Scientist: The target is an Lsr2 family protein from Curtobacterium: MAQKVTTHLVDDLTGDTIEDGHGRTITFGFDGAHYEIDLTDDNADALREAFSDYIAAARKVTGRSGRTSTSTSSAPKRGNSEELAKIREWANANGHEVSSRGRISQAVRDAYDAAH

The starting design is a 78-residue minibinder: SLYRRRLRMRLGGFRFDFELEVDPSGRRTLFADVRVASDREERRVSRFVSRNFARIVRIMAARGMPFNRMIHRPFVDQ

Folding the sequences together gives this model.
Amino acid sequence: MAQKVTTHLVDDLTGDTIEDGHGRTITFGFDGAHYEIDLTDDNADALREAFSDYIAAARKVTGRSGRTSTSTSSAPKRGNSEELAKIREWANANGHEVSSRGRISQAVRDAYDAAH
Amino acid sequence: SLYRRRLRMRLGGFRFDFELEVDPSGRRTLFADVRVASDREERRVSRFVSRNFARIVRIMAARGMPFNRMIHRPFVDQ
Repeated sequence: MAQKVTTHLVDDLTGDTIEDGHGRTITFGFDGAHYEIDLTDDNADALREAFSDYIAAARKVTGRSGRTSTSTSSAPKRGNSEELAKIREWANANGHEVSSRGRISQAVRDAYDAAH
Repeated sequence: SLYRRRLRMRLGGFRFDFELEVDPSGRRTLFADVRVASDREERRVSRFVSRNFARIVRIMAARGMPFNRMIHRPFVDQ
């Protein structure tokens, strides 16, 4: 069993190695796409500064209240109830507790994915 | 889909099992696994990795296995 797992990053912008504890992963969205970048703390600060004028001018959208509907997710990853049935059948055969209806737990899904 | 490549290598007197995993987004994660006999040896290899990370980056890039992130996993036999 791994005892002390550590993570070591390379700055994606410059290729420099990041001293332990002196960098971070930043996510951002632009034009409908999502990005992830590992940066030194200095380069992360520079990125924040580069966005500062745009953020100051922009309107932050933080919650869903008002007219926008939240009744149905518009991006169901799976539309296959047949697959859900296969997961339930496998879980029952392998001793996992699964209800006959409702959500399949993350633990059961992880176990299924690991076996398949 | 995922791309994976493995490499065993001795560095600093330690036997590393490296595995490079490339996910669909292009994130290149290097797993640096090593088995050690004791907590004392675990501390030694972790210090070696921390002090030699830039060297590991260069070595792996020269082997055609560049990466953005390394996850070091020492396994202690107890």

Where do they meet?

Colleague: Mainly along the target's N-terminal strand. The binder's fourth strand and the preceding loop lie alongside it, making backbone hydrogen bonds from target Gln3 to Val10. The binder's first helix covers target His8, Leu9, Val10 and Thr17, and binder Arg27 forms a salt bridge with target Glu36. These structures and all effects on binding are computed, not measured.

Scientist: What does Val76Trp in the binder do to binding?

Colleague: It strengthens predicted binding. Valine, on the fourth strand, touches only target Gln3. Tryptophan spreads over target Ala2, Gln3 and Lys4 and makes a backbone hydrogen bond with Ala2. Target Lys4 also gains a salt bridge with binder Glu42 and a backbone hydrogen bond with binder Pro74, so the large ring may settle this whole end of the pairing. This mutant becomes the best design so far.

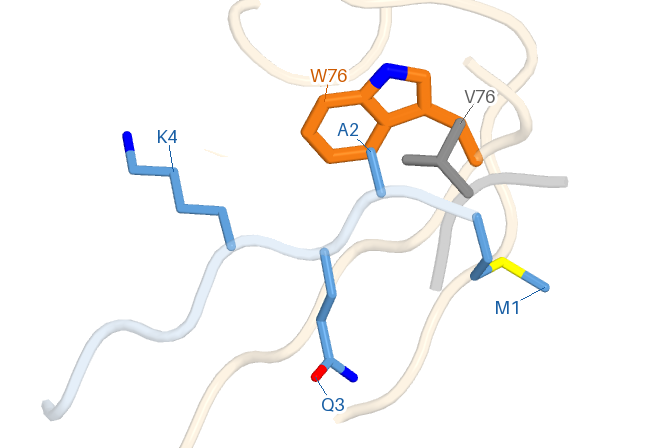
Val76Trp beside target Met1 to Lys4, with the old side chain gray, the new one orange and target residues blue. Only one of the repeated predictions is pictured each time, with dashes for its possible hydrogen bonds; the text follows the consensus of the predictions, so the two can differ.

Scientist: Would you keep a Val49His mutant or drop it?

Colleague: Drop it; predicted binding suffers. Valine on the first helix rests against target His8, whereas histidine only grazes it. A compact, nonpolar side chain probably fits against that ring better than a larger, polar one.

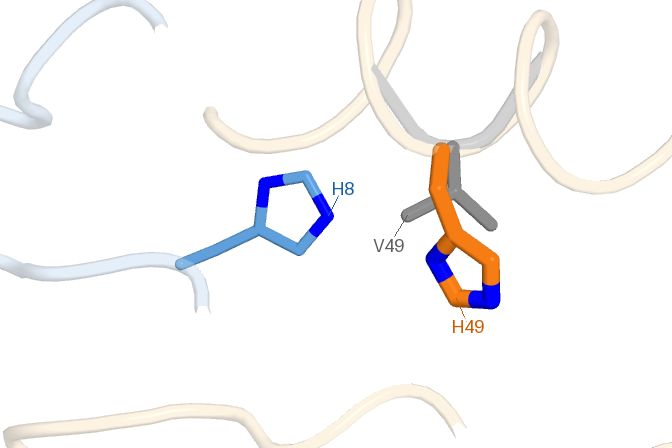
Val49His with target His8.

Scientist: Should the combination of Glu42Lys, Ser50Thr and Phe75Val be avoided?

Colleague: Yes, predicted binding drops sharply, and the mutant cannot be placed reliably on the target. Beforehand, the helix's Glu42 pairs with target Lys4 and its Ser50 hydrogen-bonds to target Asp20, while the strand's Phe75 covers target Met1 and Gln3. Lysine could repel target Lys4 and valine offers less surface, but their effects cannot be separated here.

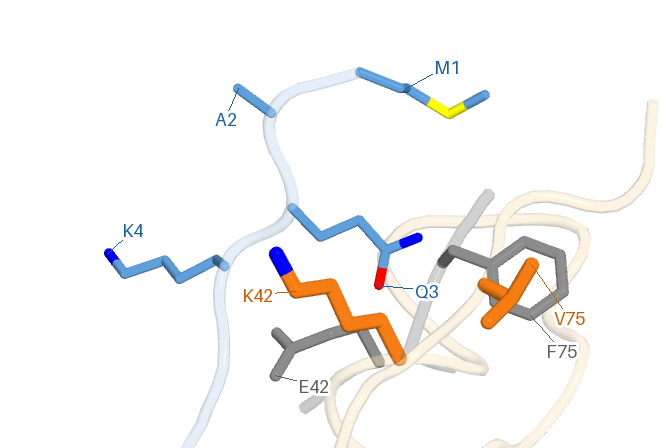
Phe75Val and Glu42Lys with target Met1 to Lys4.

Scientist: Is the binder improved by Met70Asn?

Colleague: It appears not; modelled binding is far worse, with no dependable arrangement of the complex. Met70, on the fourth strand, meets target His8 through both a backbone hydrogen bond and packing. Asparagine is shorter, polar and less suited to strands, so it may undermine both.

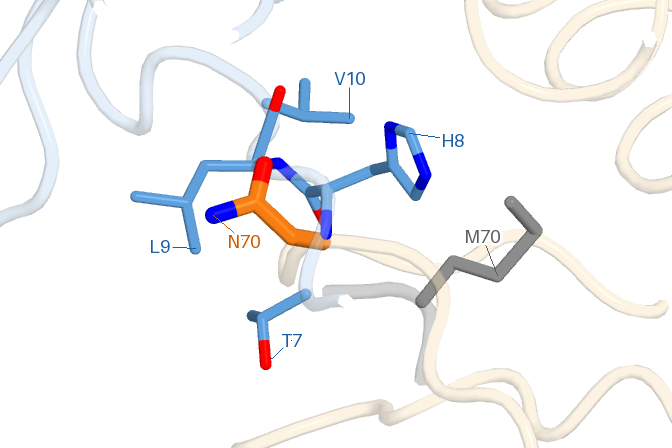
Met70Asn laid onto the earlier design's pose, with target Thr7 to Val10.

Scientist: What do Glu42Ile, Phe53Met and Phe75His do together?

Colleague: They greatly weaken predicted binding and leave the binder's position uncertain. Isoleucine cannot form the salt bridge to target Lys4, methionine replaces a helix ring that spans target His8, Leu9, Val10 and Thr17, and histidine puts a more polar ring where phenylalanine meets target Met1 and Gln3. Any of these could contribute.

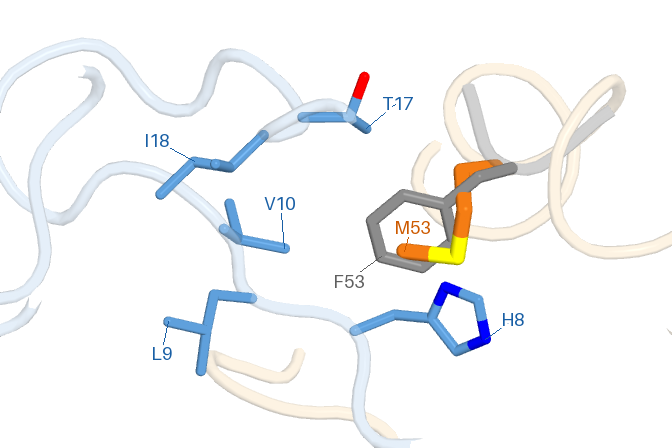
Phe53Met with target His8, Leu9, Val10, Thr17 and Ile18.

Scientist: Would you keep Glu42Asp on its own?

Colleague: I would drop it; predicted binding suffers badly, and no trustworthy pose emerges. Glutamate both lies against target Lys4 and pairs with its charge. Aspartate keeps the charge but is one carbon shorter, which suggests that reach or fit in the helix matters too.

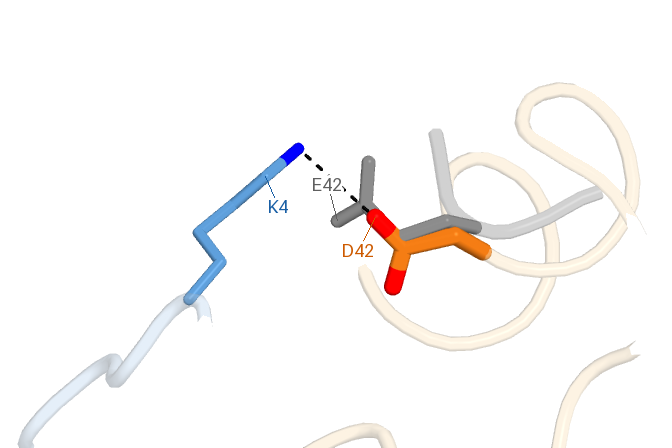
Glu42Asp with target Lys4.

Scientist: Should a mutant with Asn68Ile, Ile71Leu and Asp77His be avoided?

Colleague: Yes, computed binding falls steeply, and the new contacts are too uncertain to read. Asn68, in the loop before the fourth strand, makes a backbone hydrogen bond with target Val10. Binder Ile71 only brushes target Val5 to Thr7, and binder Asp77 hardly meets target Met1. A change in backbone preferences is possible, but no single mutation can be blamed.

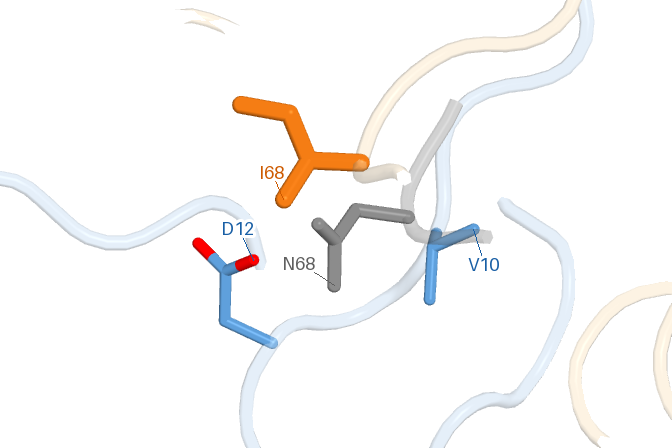
Asn68Ile with target Val10 and Asp12.

Scientist: Does Arg69His improve the binder?

Colleague: It appears not; predicted binding worsens. Arginine stretches from the fourth strand across target Thr7 and Leu9, while histidine keeps only Leu9. Arginine's long chain seems useful as a packing surface here.

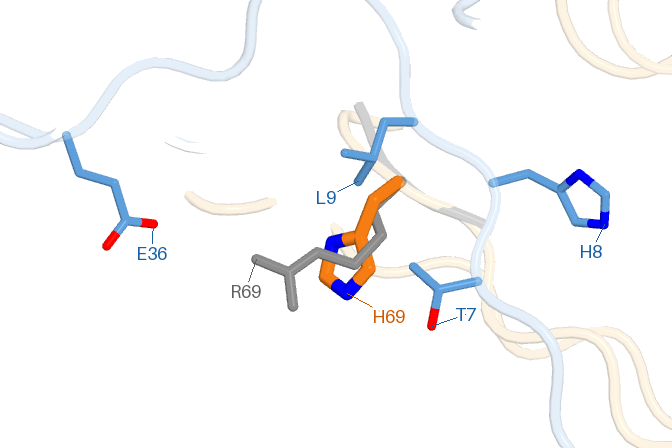
Arg69His with target Thr7, His8, Leu9 and Glu36.

Scientist: What does Trp76Phe do to binding?

Colleague: It weakens it in the prediction. Phenylalanine touches target Met1 instead of Ala2, Gln3 and Lys4, and the backbone bond to Ala2 disappears. Target Lys4 also loses its salt bridge with binder Glu42 and its backbone bond with binder Pro74. As with valine, the smaller side chain seems unable to hold this end in place, even though it is aromatic.

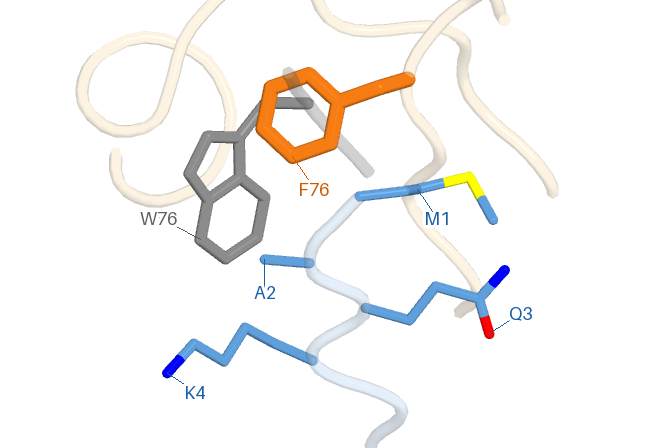
Trp76Phe with target Met1 to Lys4.

Scientist: Would you keep or drop Met70His?

Colleague: Drop it; expected binding is much poorer, and the binder has no convincing placement. Histidine and asparagine are both more polar than methionine, so its flexible, nonpolar chain may be what suits the spot beside target His8.

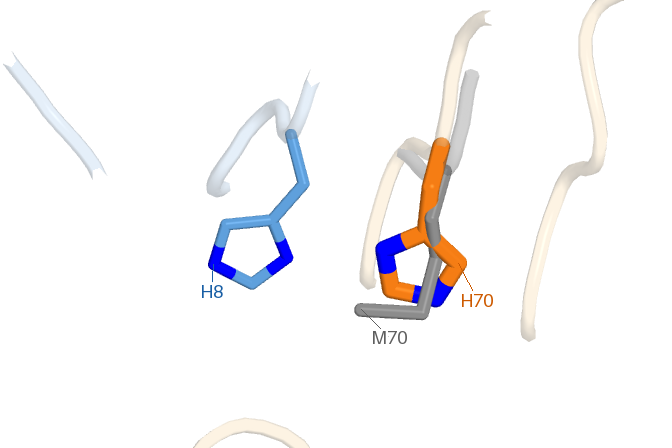
Met70His with target His8.

Scientist: Should I avoid combining Phe53Ser, Asn68Ser and Arg69Lys?

Colleague: Yes, predicted binding drops a long way, leaving the pose unresolved. Serine at 53 removes the broad ring over target His8 to Val10 and Thr17. The other mutations alter the loop residue bonded to target Val10 and shorten the side chain over target Thr7 and Leu9. Losing the ring is a plausible cause, but this mutant does not isolate it.

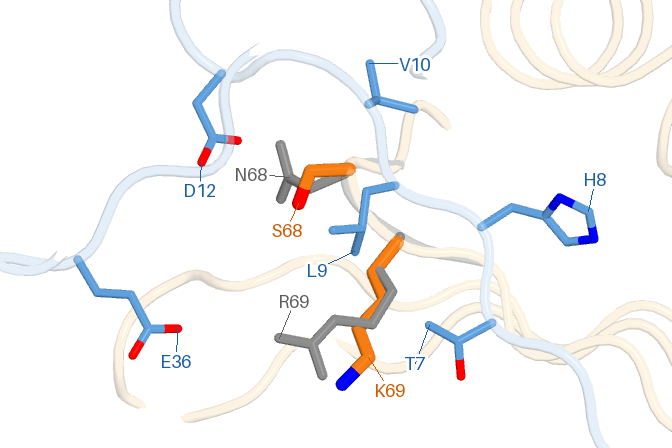
Asn68Ser and Arg69Lys with target Thr7 to Val10, Asp12 and Glu36.

Scientist: Is the binder improved by Glu42Val?

Colleague: It appears not; modelled binding worsens. Valine still touches target Lys4 but cannot pair with its charge, and a salt bridge between binder Arg27 and target Asp38 also goes. Glutamate's combination of length and charge seems to count, though the contacts don't explain why aspartate costs more than valine.

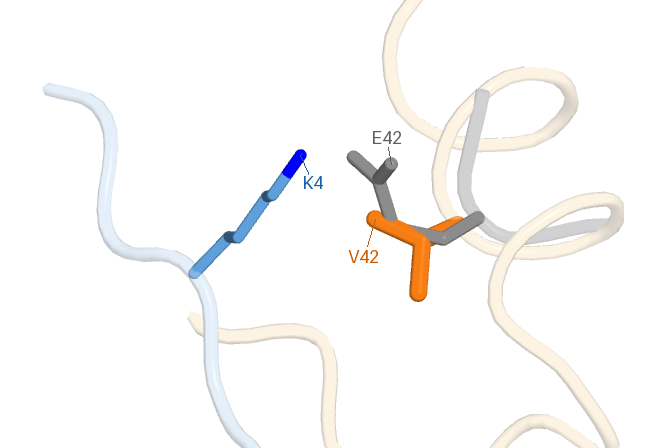
Glu42Val with target Lys4.

Scientist: What happens to binding with Ser46Asn?

Colleague: It is predicted to weaken. Serine on the first helix only skims target Lys4, and asparagine makes no lasting target contact. However, binder Glu42 loses its packing and salt bridge with target Lys4, and binder Arg27 loses target Asp38. Position 46 is one helical turn from Glu42, so a larger side chain may disturb that neighbour.

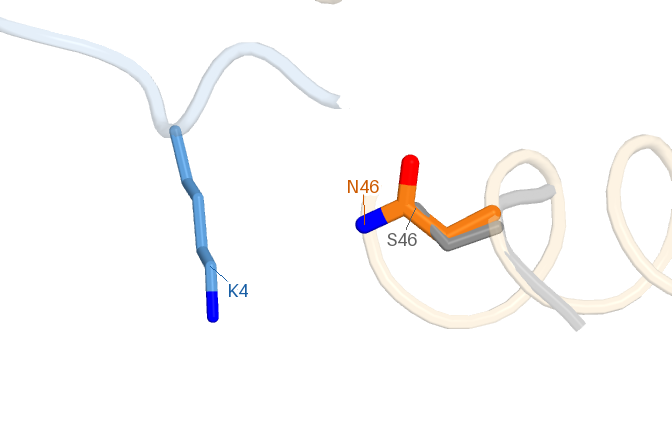
Ser46Asn with target Lys4.

Scientist: Would you keep a mutant carrying Glu42Arg, Val49Ser and Arg73Lys?

Colleague: No; predicted binding suffers severely. Arginine at 42 brings a positive charge close to target Lys4, serine at 49 loses hold of target His8, and lysine at 73 keeps target Val5 but loses Gln3. The hydrogen bond from binder Ser50 to target Asp20 goes too. Repulsion and lost packing may both contribute.

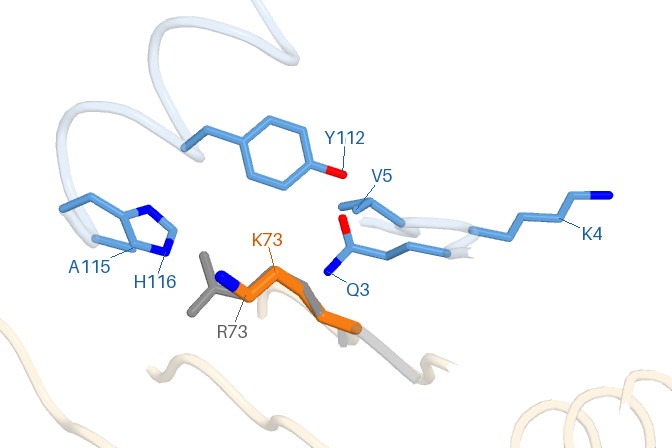
Arg73Lys with the old binder laid onto the new pose, showing target Gln3 to Val5, Tyr112, Ala115 and His116.

Scientist: Should Phe67Tyr be avoided?

Colleague: Not necessarily; it is predicted to be about neutral. Either ring in this binder loop makes only glancing contact with target Val10, and the added hydroxyl finds no evident partner. The best design so far still carries only Val76Trp.

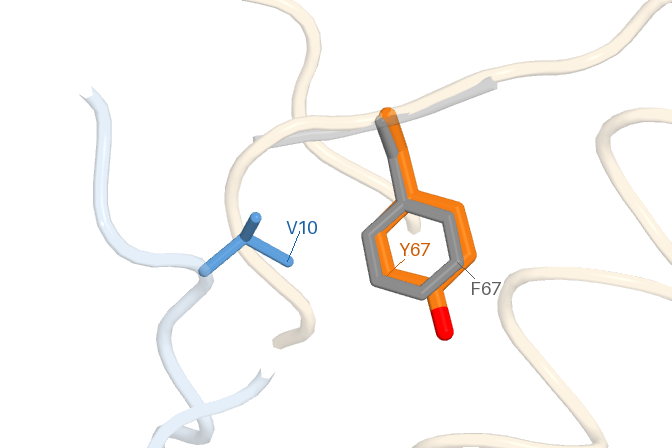
Phe67Tyr with target Val10.

Scientist: Is the binder improved by His72Ala?

Colleague: It appears so; predicted binding strengthens. Both residues make the same backbone hydrogen bond from the fourth strand to target Thr6, so the ring seems dispensable. The contacts don't explain the gain, since binder Arg27 loses its bridge to target Asp38 and binder Trp76 its contact with target Lys4. His72Ala joins Val76Trp in the best design so far.

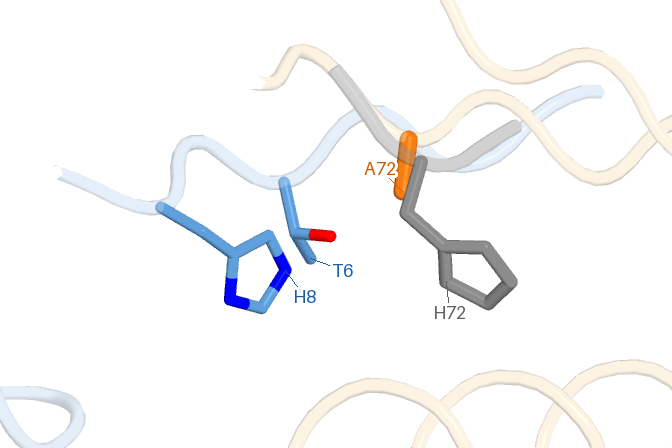
His72Ala with target Thr6 and His8.

Scientist: What do Val57Tyr, Asn68His and Pro74Val do to binding?

Colleague: Together they strengthen predicted binding. Tyrosine on the helix reaches target Val10 as well as Thr17, while binder His68 and Val74 keep the backbone bonds to target Val10 and Lys4. Binder Phe67 now settles against target Val10, and binder Arg27 trades target Glu36 for Asp12 and Asp38, though some packing with target Thr7 and Gln3 is lost. Better burial of Val10 may help, as may replacing proline in a strand, but the credit belongs to the set. All three are carried forward.

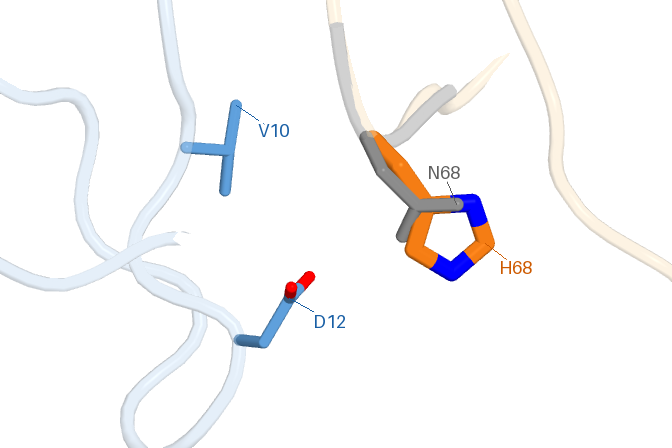
Asn68His with target Val10 and Asp12.

Scientist: Would you keep or drop Arg73Tyr?

Colleague: Either way; predicted binding hardly shifts. Tyrosine keeps the strand's contact with target Val5 and adds target Arg103, which also meets binder Glu19 and Phe31. Meanwhile, binder Ile71 loses target Thr7. The added contacts bring no net gain, and arginine stays.

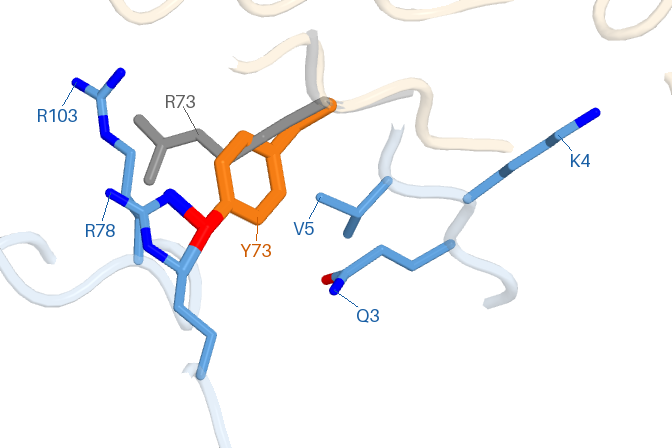
Arg73Tyr with the old binder laid onto the new pose, showing target Gln3 to Val5, Arg78 and Arg103.

Scientist: Should Val74Phe be avoided?

Colleague: Not necessarily; modelled binding holds steady. Phenylalanine keeps the backbone bond to target Lys4, leans against that residue and adds a backbone bond to target Gln3. Further along the strand, binder Ile71 and Arg73 lose target Thr7 and Val5, so gains and losses may cancel. Valine stays.

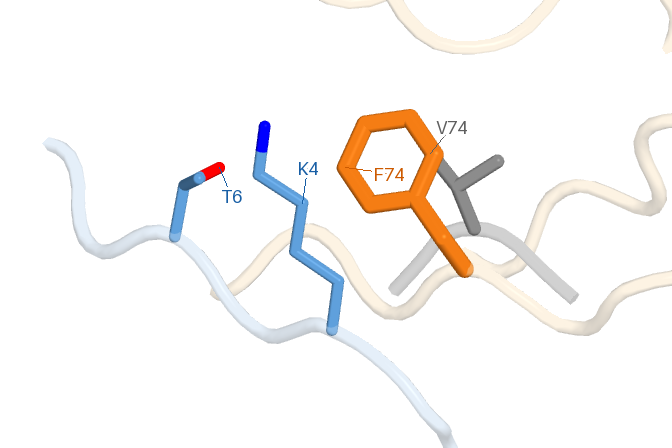
Val74Phe with target Lys4 and Thr6.

Scientist: Which design is best overall?

Colleague: The one with Val57Tyr, Asn68His, His72Ala, Pro74Val and Val76Trp. It is predicted to bind far better than the start, and its interface is modelled with confidence. Its sequence is: SLYRRRLRMRLGGFRFDFELEVDPSGRRTLFADVRVASDREERRVSRFVSRNFARIYRIMAARGMPFHRMIARVFWDQ

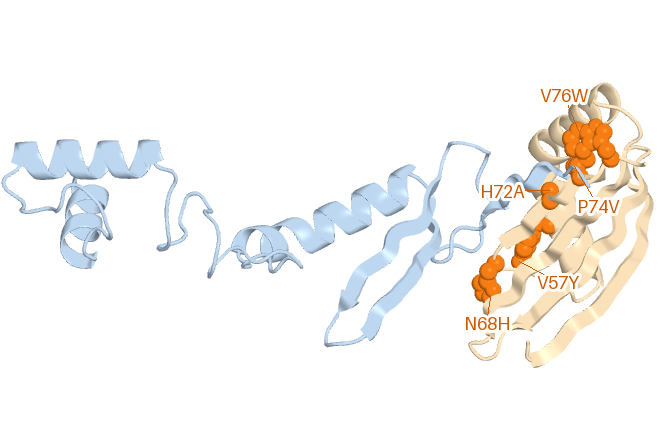
The whole final complex, with the target pale blue, the binder pale orange and side chains that differ from the start as orange spheres.

Scientist: So what does this target want from a binder?

Colleague: The predictions favor a strand that pairs with target Ala2 to Val10 through the backbone of binder positions 68, 70, 72, 74 and 76. Along it, they favor tryptophan at 76 to cover the target's N-terminal end, methionine at 70 against target His8, and a long arginine at 69, which in the final model lies on target Leu9 and reaches Thr25, Glu36 and Asp38. Alanine is preferred to histidine at 72, while 67, 73 and 74 tolerate the aromatic replacements tried.

On the binder's helix, they favor glutamate at 42 for target Lys4, a small serine beside it at 46, and compact, nonpolar valine at 49. The best design also has Phe53 and Tyr57 covering the patch around target Leu9, Val10 and Thr17, and Ser50 and Arg27 meeting the target's aspartates, although none of these is tested alone.

The changes predicted to be worth avoiding are polar replacements at 49 and 70, smaller side chains at 76, histidine at 69, asparagine at 46, and replacing Glu42, even with aspartate of the same charge.